The starting design was a 68-residue, three-helix minibinder that laid its first two helices against an LTD domain-containing protein from Massilia. Every structure and effect described here came from computational prediction, not measurement, and real binding may differ.

Target sequence: MLKIVNVNNTGVLQSEHVFLAVQANCNLGDYLLTDSTYGSDDEPSNKLRHVFFFPKLEVKQGQYVVLWTQSGRYSAGATTTNQVQHNVYWGLKETVWNVNGDRAFLFTAPRAQRSSLTVGPKKR

Starting binder sequence: MSELQRYAIDIAVMIARAERIPAGAHPKIIKSLIRAVIEGSGGEFAEFSSDKAVKKTLKEVRKELRKQ

Computed backbone of the complex, before any changes:
């Protein structure tokens, strides 16, 4: 199970990221993350929405995932506490979050149908 | 409708329901969500990025949101 811990360095493209913890063994590809800014209960912000589909990757309890707003290539390495940190990159040219009213949401969204379209329905 | 298009609609509906966006919401709100899903996919939904395709997807998303 994946959980949002914090959103750090908001508004600074080169360092803005979402910090996530792996609470139980899971596949990142079963998750997507969105932003949302509330203006009122029934009227979302005029701000452009962002959706990120995590890549297929098996992760283990106690590991961390960092979703960087900027461009970059997936990497994994040890933290100072010797836990694995997975770095994934949104590849955006502008920041997603600011301090005022932005919220990050994490959804379960199994990507089985997308995998079928590329692998299973070697359609024919 | 393709299986890929159906999946994109299902994702948009899931997010809209979680954020309590009603079927009758201003079209701009639902279209913005649809475009975000398309852009977030890394290109797999690129075929549906035209204004015409987004308009069609909007109708399908609204149809699903009216279902309880």
């Amino acid at each position: 199970m994946l959980k949002i811990v914090n959103v750090n360095n908001t508004g600074v493209l080169q360092s803005e990221h979402v910090f996530l913890a792996v609470q139980a063994n899971c596949n990142l590809g079963d998750y997507l993350l969105t932003d949302s800014t509330y203006g009122s209960d029934d009227e979302p912000s005029n701000k452009l929405r962002h959706v990120f589909f995590f890549p297929k990757l098996e992760v283990k309890q106690g590991q961390y995932v960092v979703l960087w707003t900027q461009s970059g290539r997936y990497s994994a390495g040890a933290t100072t506490t010797n836990q694995v940190q997975h770095n994934v990159y949104w590849g955006l040219k502008e920041t997603v979050w600011n301090v005022n009213g932005d919220r990050a949401f994490l959804f379960t969204a199994p990507r089985a149908q997308r995998s079928s379209l590329t692998v299973g329905p070697k359609k024919r | 409708m393709s299986e890929l298009q159906r999946y994109a609609i299902d994702i948009a509906v899931m997010i809209a329901r979680a954020e309590r966006i009603p079927a009758g919401a201003h079209p701009k709100i639902i279209k913005s969500l649809i475009r975000a899903v398309i852009e977030g996919s890394g290109g797999e939904f690129a075929e549906f990025s035209s204004d015409k395709a987004v308009k069609k997807t909007l109708k399908e998303v609204r149809k699903e949101l009216r279902k309880q």

From helix 1, Ile11, Met14, Ile15 and Ala18 covered a largely hydrophobic strand surface formed by the target's Leu32, Thr34, Phe53 and Phe107. Tyr7 hydrogen-bonded to the backbone of target Pro110, while Glu19 touched target Ser36 and formed a salt bridge with target Arg49. Helix 2 brought Leu33, Ala36 and Val37 against the target's Arg49, His50 and Phe53, and the binder's loop residue Glu44 paired with target Arg114.

The first mutant carried Ser32→Asp in helix 2, and its complex with the target was predicted to be tighter than the starting one. The serine had grazed the target's Lys47 and Arg49, and the aspartate grazed only Arg49. A negative charge near these basic residues may have helped, although no salt bridge appeared. This mutant became the current lead.

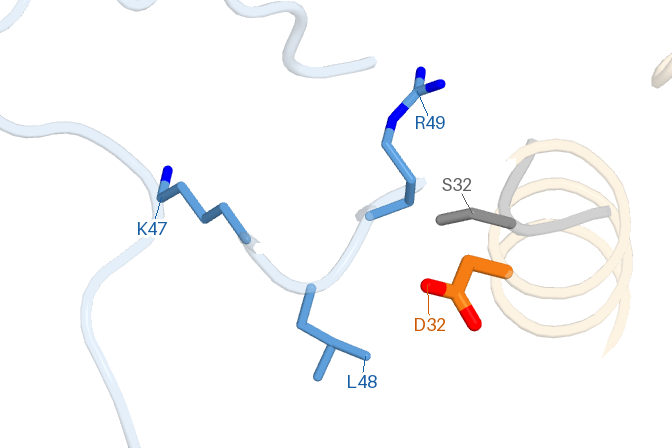
Ser32→Asp beside target Lys47, Leu48 and Arg49, with the old side chain in gray, the new one in orange and the target's residues in blue. Only one of the repeated predictions is pictured each time, with dashes for its possible hydrogen bonds; a bond that most other predictions lack is treated as absent in the text.

The Ala36→Asn mutant's predicted grip on the target was far looser than the lead's. The alanine had sat against target Arg49 and His50, whereas the mutant could not be placed reliably at all. Probably there was too little room for a larger side chain where helix 2 met the target.

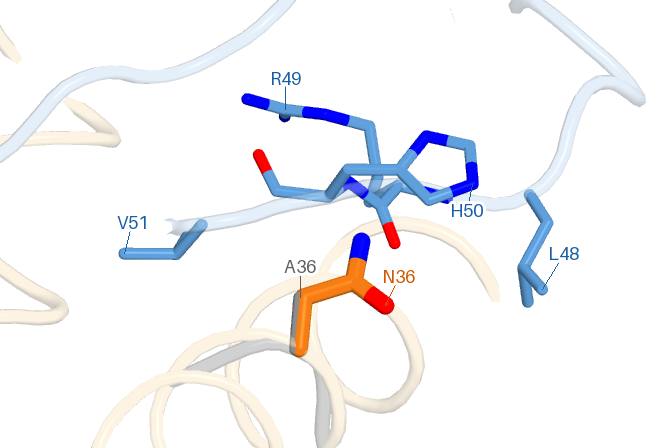
Ala36→Asn, laid onto the earlier pose, with target Leu48, Arg49, His50 and Val51.

Glu39→Arg, further along helix 2, was a probable improvement. The glutamate had found no steady partner, but the arginine lay along target Leu48 and hydrogen-bonded to the backbone of target Arg49. Arginine suits such a site, with an aliphatic stem to cover a leucine and a tip that donates hydrogen bonds. Although binder Glu19 lost touch with target Ser36, the substitution was kept.

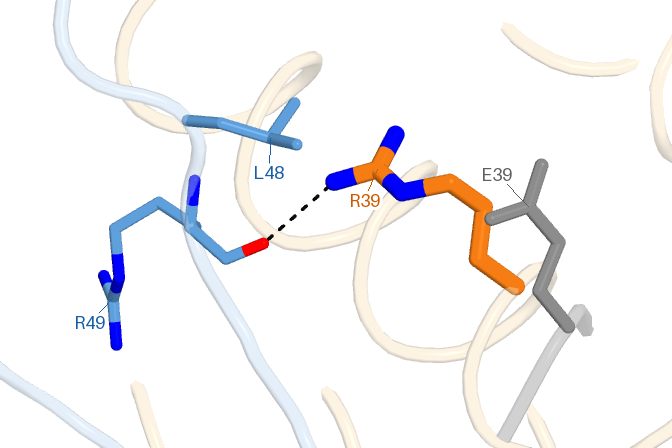
Glu39→Arg with target Leu48 and Arg49.

Under Glu19→Tyr, the computed affinity dropped sharply. The tyrosine hydrogen-bonded to target Thr34 and leaned on target Ser36 and Phe107, and binder Val37 settled against target Phe53, but the glutamate's salt bridge to target Arg49 was gone. Apparently the new contacts could not make up for a bulky ring that left Arg49 without this polar partner.

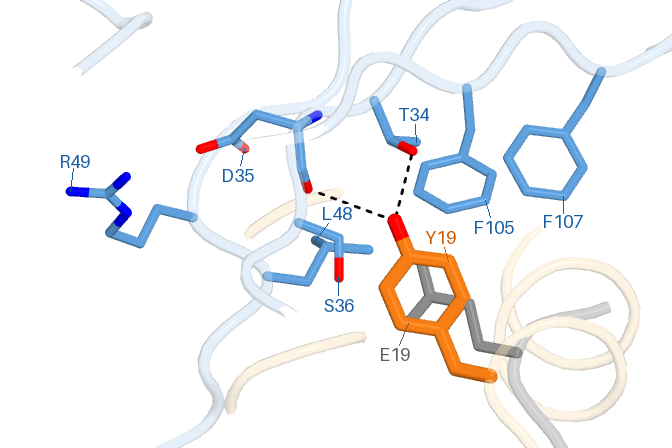
Glu19→Tyr among target Thr34, Ser36, Arg49 and Phe107.

Introduced into helix 1, Met14→Phe gave a predicted affinity that was badly compromised. The methionine had spanned target Leu32 and Phe107, while the phenylalanine reached only Phe107. The binder shifted, and its Ile15 came away from that same target ring. A flexible chain seemed to fit this surface in a way that a rigid aromatic could not.

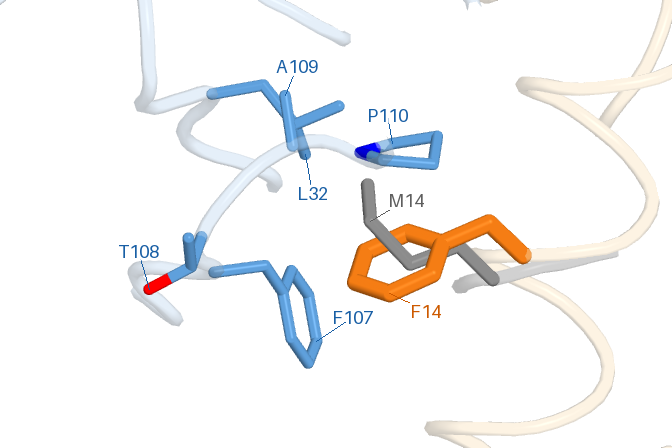
Met14→Phe with target Leu32, Phe107 and Pro110.

With Glu64→Gln in helix 3, the modelled complex was about as tight as the current lead's. Neither side chain made steady contact with the target, so removing the charge had little to act on, and the glutamate stayed.

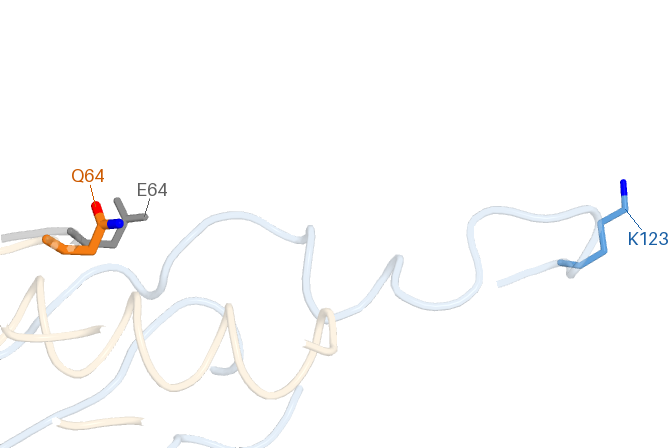
Glu64→Gln with target Lys123.

The Ile15→Gln mutant was predicted to hold the target far more loosely. The isoleucine had rested on target Thr34 and Phe107, and with glutamine no dependable binding arrangement emerged. A polar amide was presumably a poor replacement for a branched hydrocarbon in the middle of the hydrophobic patch.

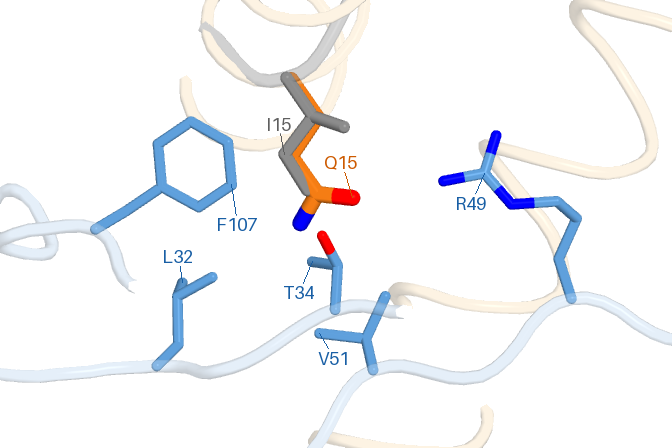
Ile15→Gln, overlaid on the earlier pose, with target Leu32, Thr34 and Phe107.

Thr57→Ile, in helix 3, came out as a probable gain. Neither residue had a steady target contact, though elsewhere binder Tyr7 picked up target Arg111 and binder Glu19 regained target Ser36. Isoleucine favors a helix more than threonine does and may have steadied the bundle, but the contacts gave no direct explanation. The mutant took over as the current lead.

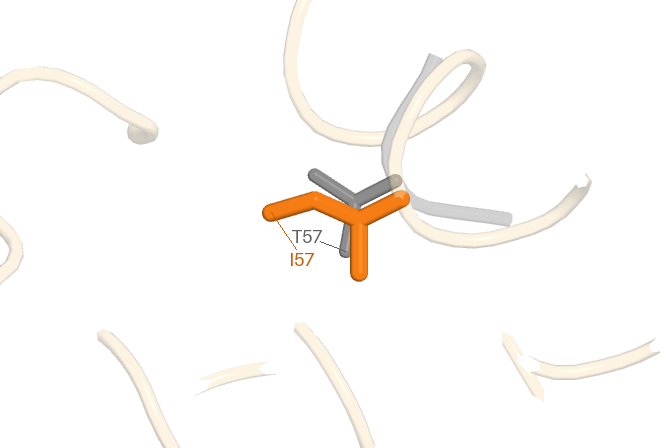
Thr57→Ile, with no target residue near enough to be drawn.

With Val37→Met in helix 2, the expected affinity fell steeply. The valine had only brushed target Val51 and Phe53 in the lead, yet the longer methionine left the binder without a credible placement. Light contact evidently need not mean spare room.

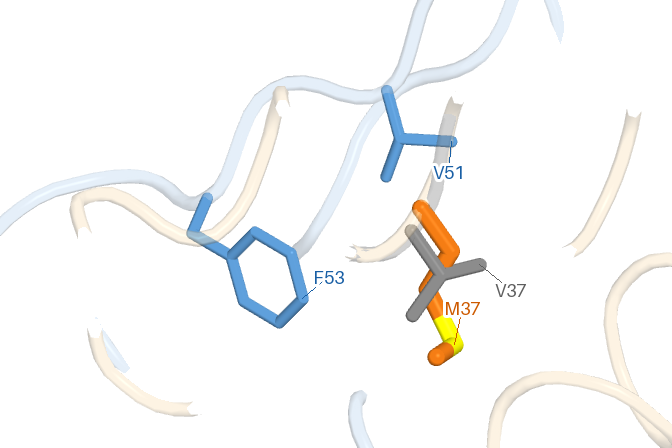
Val37→Met, superposed on the earlier pose, with target Val51 and Phe53.

Placing Met14→Tyr in the binder severely weakened its predicted affinity. The methionine had lain against target Phe107, and the tyrosine mutant had no convincing docked position. Together with the phenylalanine result, this suggested that the site tolerated an aromatic ring poorly, with or without a hydroxyl.

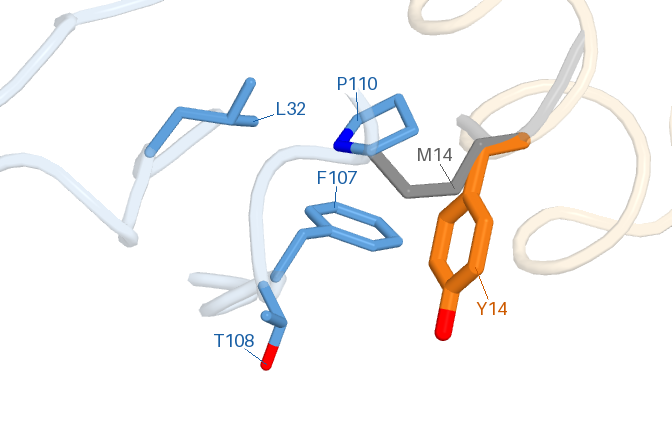
Met14→Tyr, laid onto the earlier pose, with target Leu32, Phe107 and Pro110.

The complex bearing Glu19→Gly was likely to be much looser than the current lead's. Glycine gave up both the contact with target Ser36 and the salt bridge to target Arg49. The binder also moved, pulling its His26 and Lys28 off target Pro44 and breaking Lys28's hydrogen bond to the backbone of target Ser45. As with tyrosine, losing the link to Arg49 probably mattered, and glycine may also have loosened the end of helix 1.

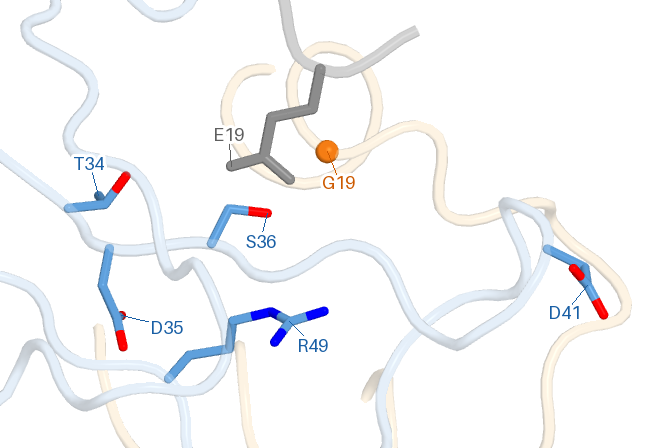
Glu19→Gly with target Thr34, Ser36 and Arg49.

The double mutant with Ile29→Lys and Arg39→Val had a far weaker modelled grip. Ile29 had nestled against the target loop at Asp41, Glu43 and Pro44, and Arg39 had engaged target Leu48 and the Arg49 backbone. The mutant could not be docked with any certainty, even though lysine might seem a natural match for that acidic loop. Either substitution, or both, could have been responsible.

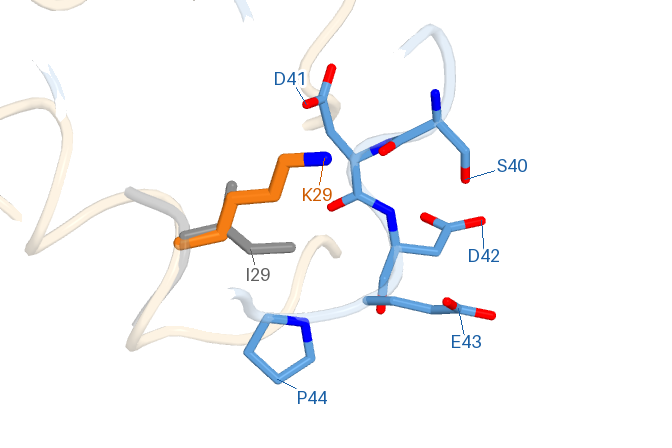
Ile29→Lys, overlaid on the earlier pose, beside target Asp41, Glu43 and Pro44.

His26→Phe, in the loop between the first two helices, was a probable wash. The histidine's contact with target Pro44 disappeared, while binder Asp10 gained target Pro110 and binder Ser41 gained target Phe53. These peripheral changes may have cancelled out, and the lead kept its histidine.

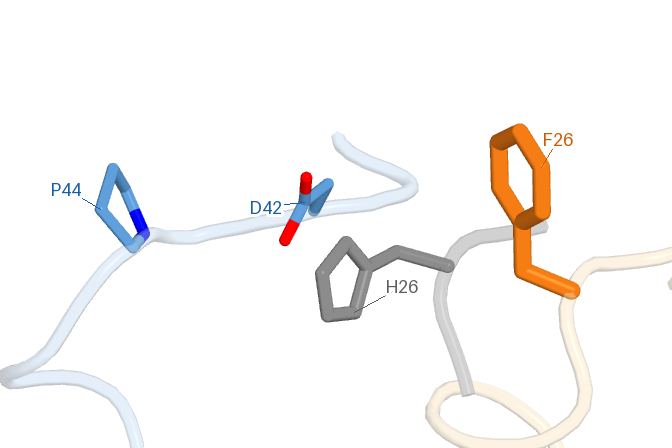
His26→Phe near target Asp42 and Pro44.

Under Ile21→Tyr and Val37→Phe together, the predicted affinity moved far downward. The binder's loop residue Ile21 had just reached target Asp41, and Val37 had skimmed target Val51 and Phe53. With both enlarged, no trustworthy complex emerged. Crowding at position 37 would agree with the methionine result, but the tyrosine's share could not be separated out.

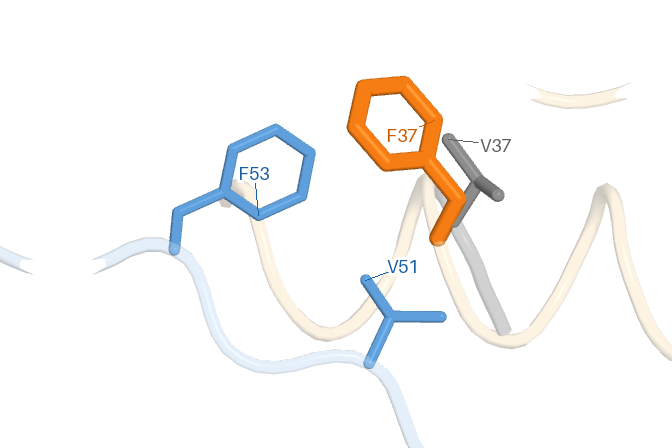
Val37→Phe, superposed on the earlier pose, with target Val51 and Phe53.

Introduced together, Glu19→Gln and Arg20→Lys improved the predicted affinity. The glutamine traded the salt bridge for a hydrogen bond to target Arg49, bonded also to target Thr34 and the backbone of target Asp35, and fitted against target Ser36 and Phe105. Arg20's faint contact with target Asp41 vanished with lysine, and binder Ile29 left Asp41 too. An amide both donates and accepts hydrogen bonds, which makes the glutamine a plausible source of the gain, though neither substitution was tested alone. Both were carried forward.

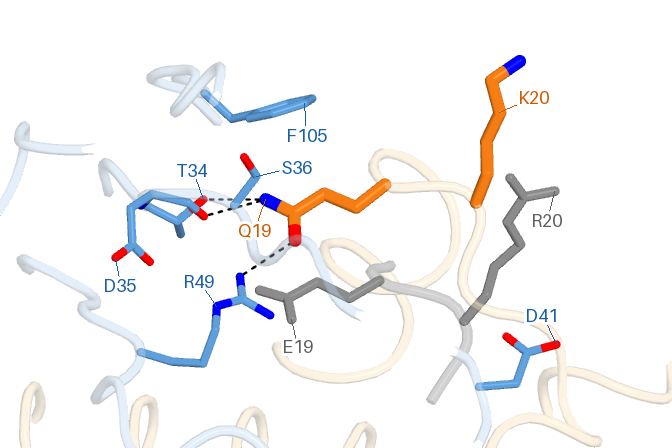
Glu19→Gln and Arg20→Lys with target Thr34, Asp35, Ser36, Asp41, Arg49 and Phe105.

The complex with Ile15→Val was predicted to be looser than the current lead's. Valine kept target Thr34 and Phe107 but no longer reached target Leu32, and binder Lys28 lost its hydrogen bond to the target Ser45 backbone. The setback was milder than with glutamine, suggesting that the site needed hydrophobic character first and isoleucine's full length second.

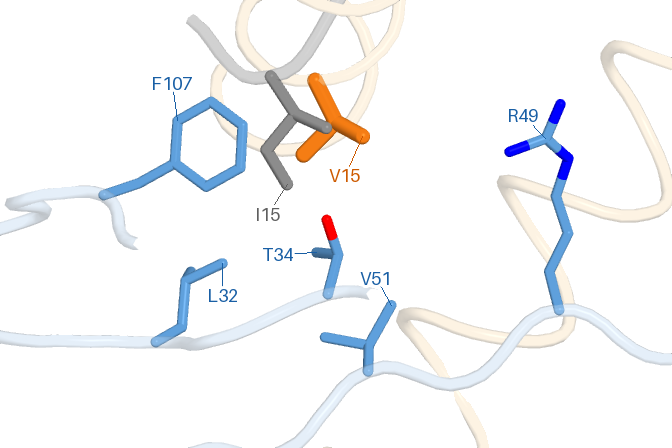
Ile15→Val with target Leu32, Thr34 and Phe107.

The Ala36→Leu mutant's computed hold on the target was much looser. Leucine added target Leu48 to the alanine's contact with Arg49, but the binder shifted, bringing its Val37, Ser41 and Phe45 onto target Phe53. Binder Gln19 lost target Arg49 and Phe105, and Lys28 lost its bond to the target Ser45 backbone. The extra bulk seemed to lever the binder away from its polar anchors.

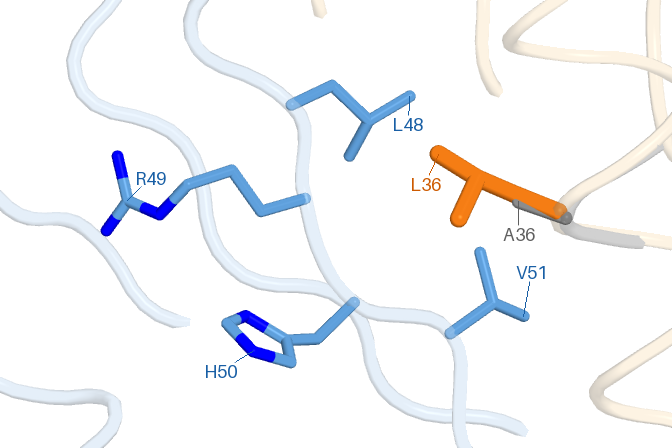
Ala36→Leu with target Leu48, Arg49, His50 and Val51, the old binder laid onto the new pose.

Arg39→Trp was a probable impairment, and a large one. Tryptophan made no steady target contact, forfeiting Leu48 and the hydrogen bond to the Arg49 backbone. In the altered pose, the backbone of binder Gln19 bonded to target Tyr38, Ile21 met target Pro44 and Ser41 met target Phe53, while Lys28 let go of target Ser45. A broad ring apparently could not stand in for arginine's reach and polar tip.

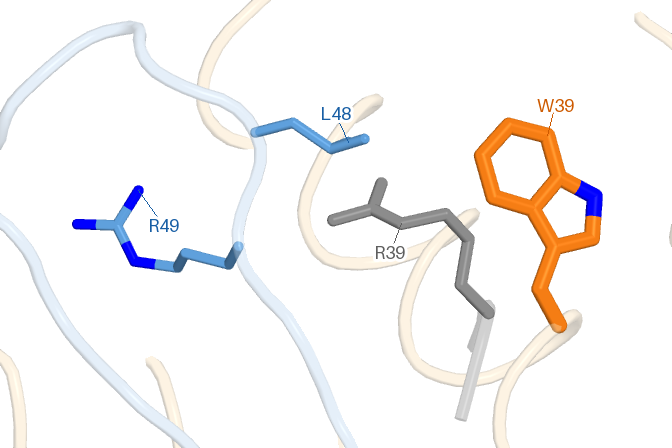
Arg39→Trp with target Leu48 and Arg49.

Under Ala36→Ile, the modelled affinity declined sharply. Where alanine had touched only target Arg49, isoleucine also met Leu48, His50 and Val51, and the displaced binder set its Ser41 and Phe45 against target Phe53. Binder Gln19, however, lost its hydrogen bonds to target Thr34, Asp35 and Arg49. Asparagine, leucine and isoleucine had all fared badly here, which pointed to size more than polarity.

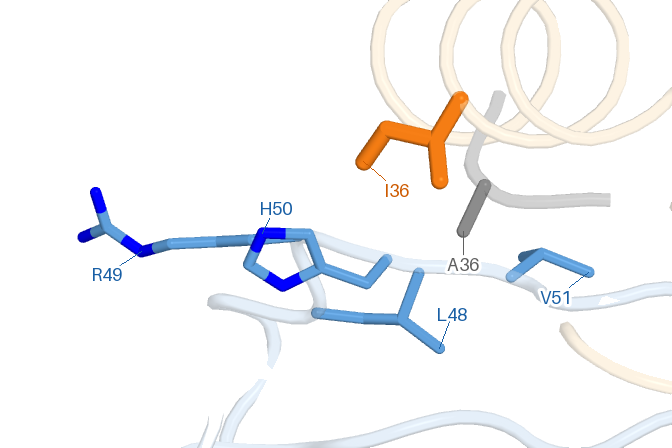
Ala36→Ile with target Leu48, Arg49, His50 and Val51.

The best design overall therefore combined Glu19→Gln, Arg20→Lys, Ser32→Asp, Glu39→Arg and Thr57→Ile. It was predicted to bind far better than the start, with a confidently modelled interface.

Final binder sequence: MSELQRYAIDIAVMIARAQKIPAGAHPKIIKDLIRAVIRGSGGEFAEFSSDKAVKKILKEVRKELRKQ

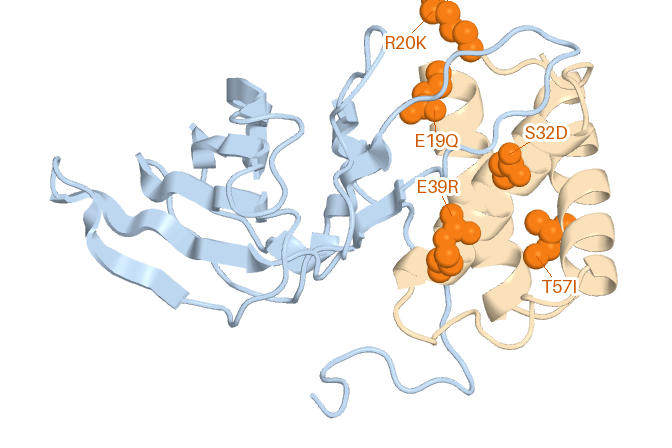
The final complex, with the target in pale blue, the binder in pale orange and side chains that differ from the start as orange spheres.

For this target, the predictions favored a closely fitted aliphatic face on helix 1, laid over the target's Leu32, Thr34, Phe53 and Phe107. Binder Met14 did much better than aromatic rings, and Ile15 better than a shorter or polar residue. Ile11 and Ala18 completed that face, with Tyr7 and Asp10 at target Pro110, although none of these four was varied.

Around that patch, the predictions favored polar side chains able to reach the target's Arg49 region. At binder position 19 this meant glutamate or, in the best design and alongside Lys20, a glutamine that also engaged target Thr34 and Asp35. At position 39 it meant arginine, covering target Leu48 and bonding to the Arg49 backbone. Lys28 tied the binder to the target's Pro44 and Ser45, while Asp32 and Ile57 helped for less certain reasons.

The things to avoid, by these predictions, were aromatics at binder positions 14, 19 and 39, glycine at 19, and anything bulkier than alanine at 36 or valine at 37. Helix 2 appeared to need small residues where it lay closest to the target, and added contacts did not pay when they pushed the binder off its hydrogen bonds.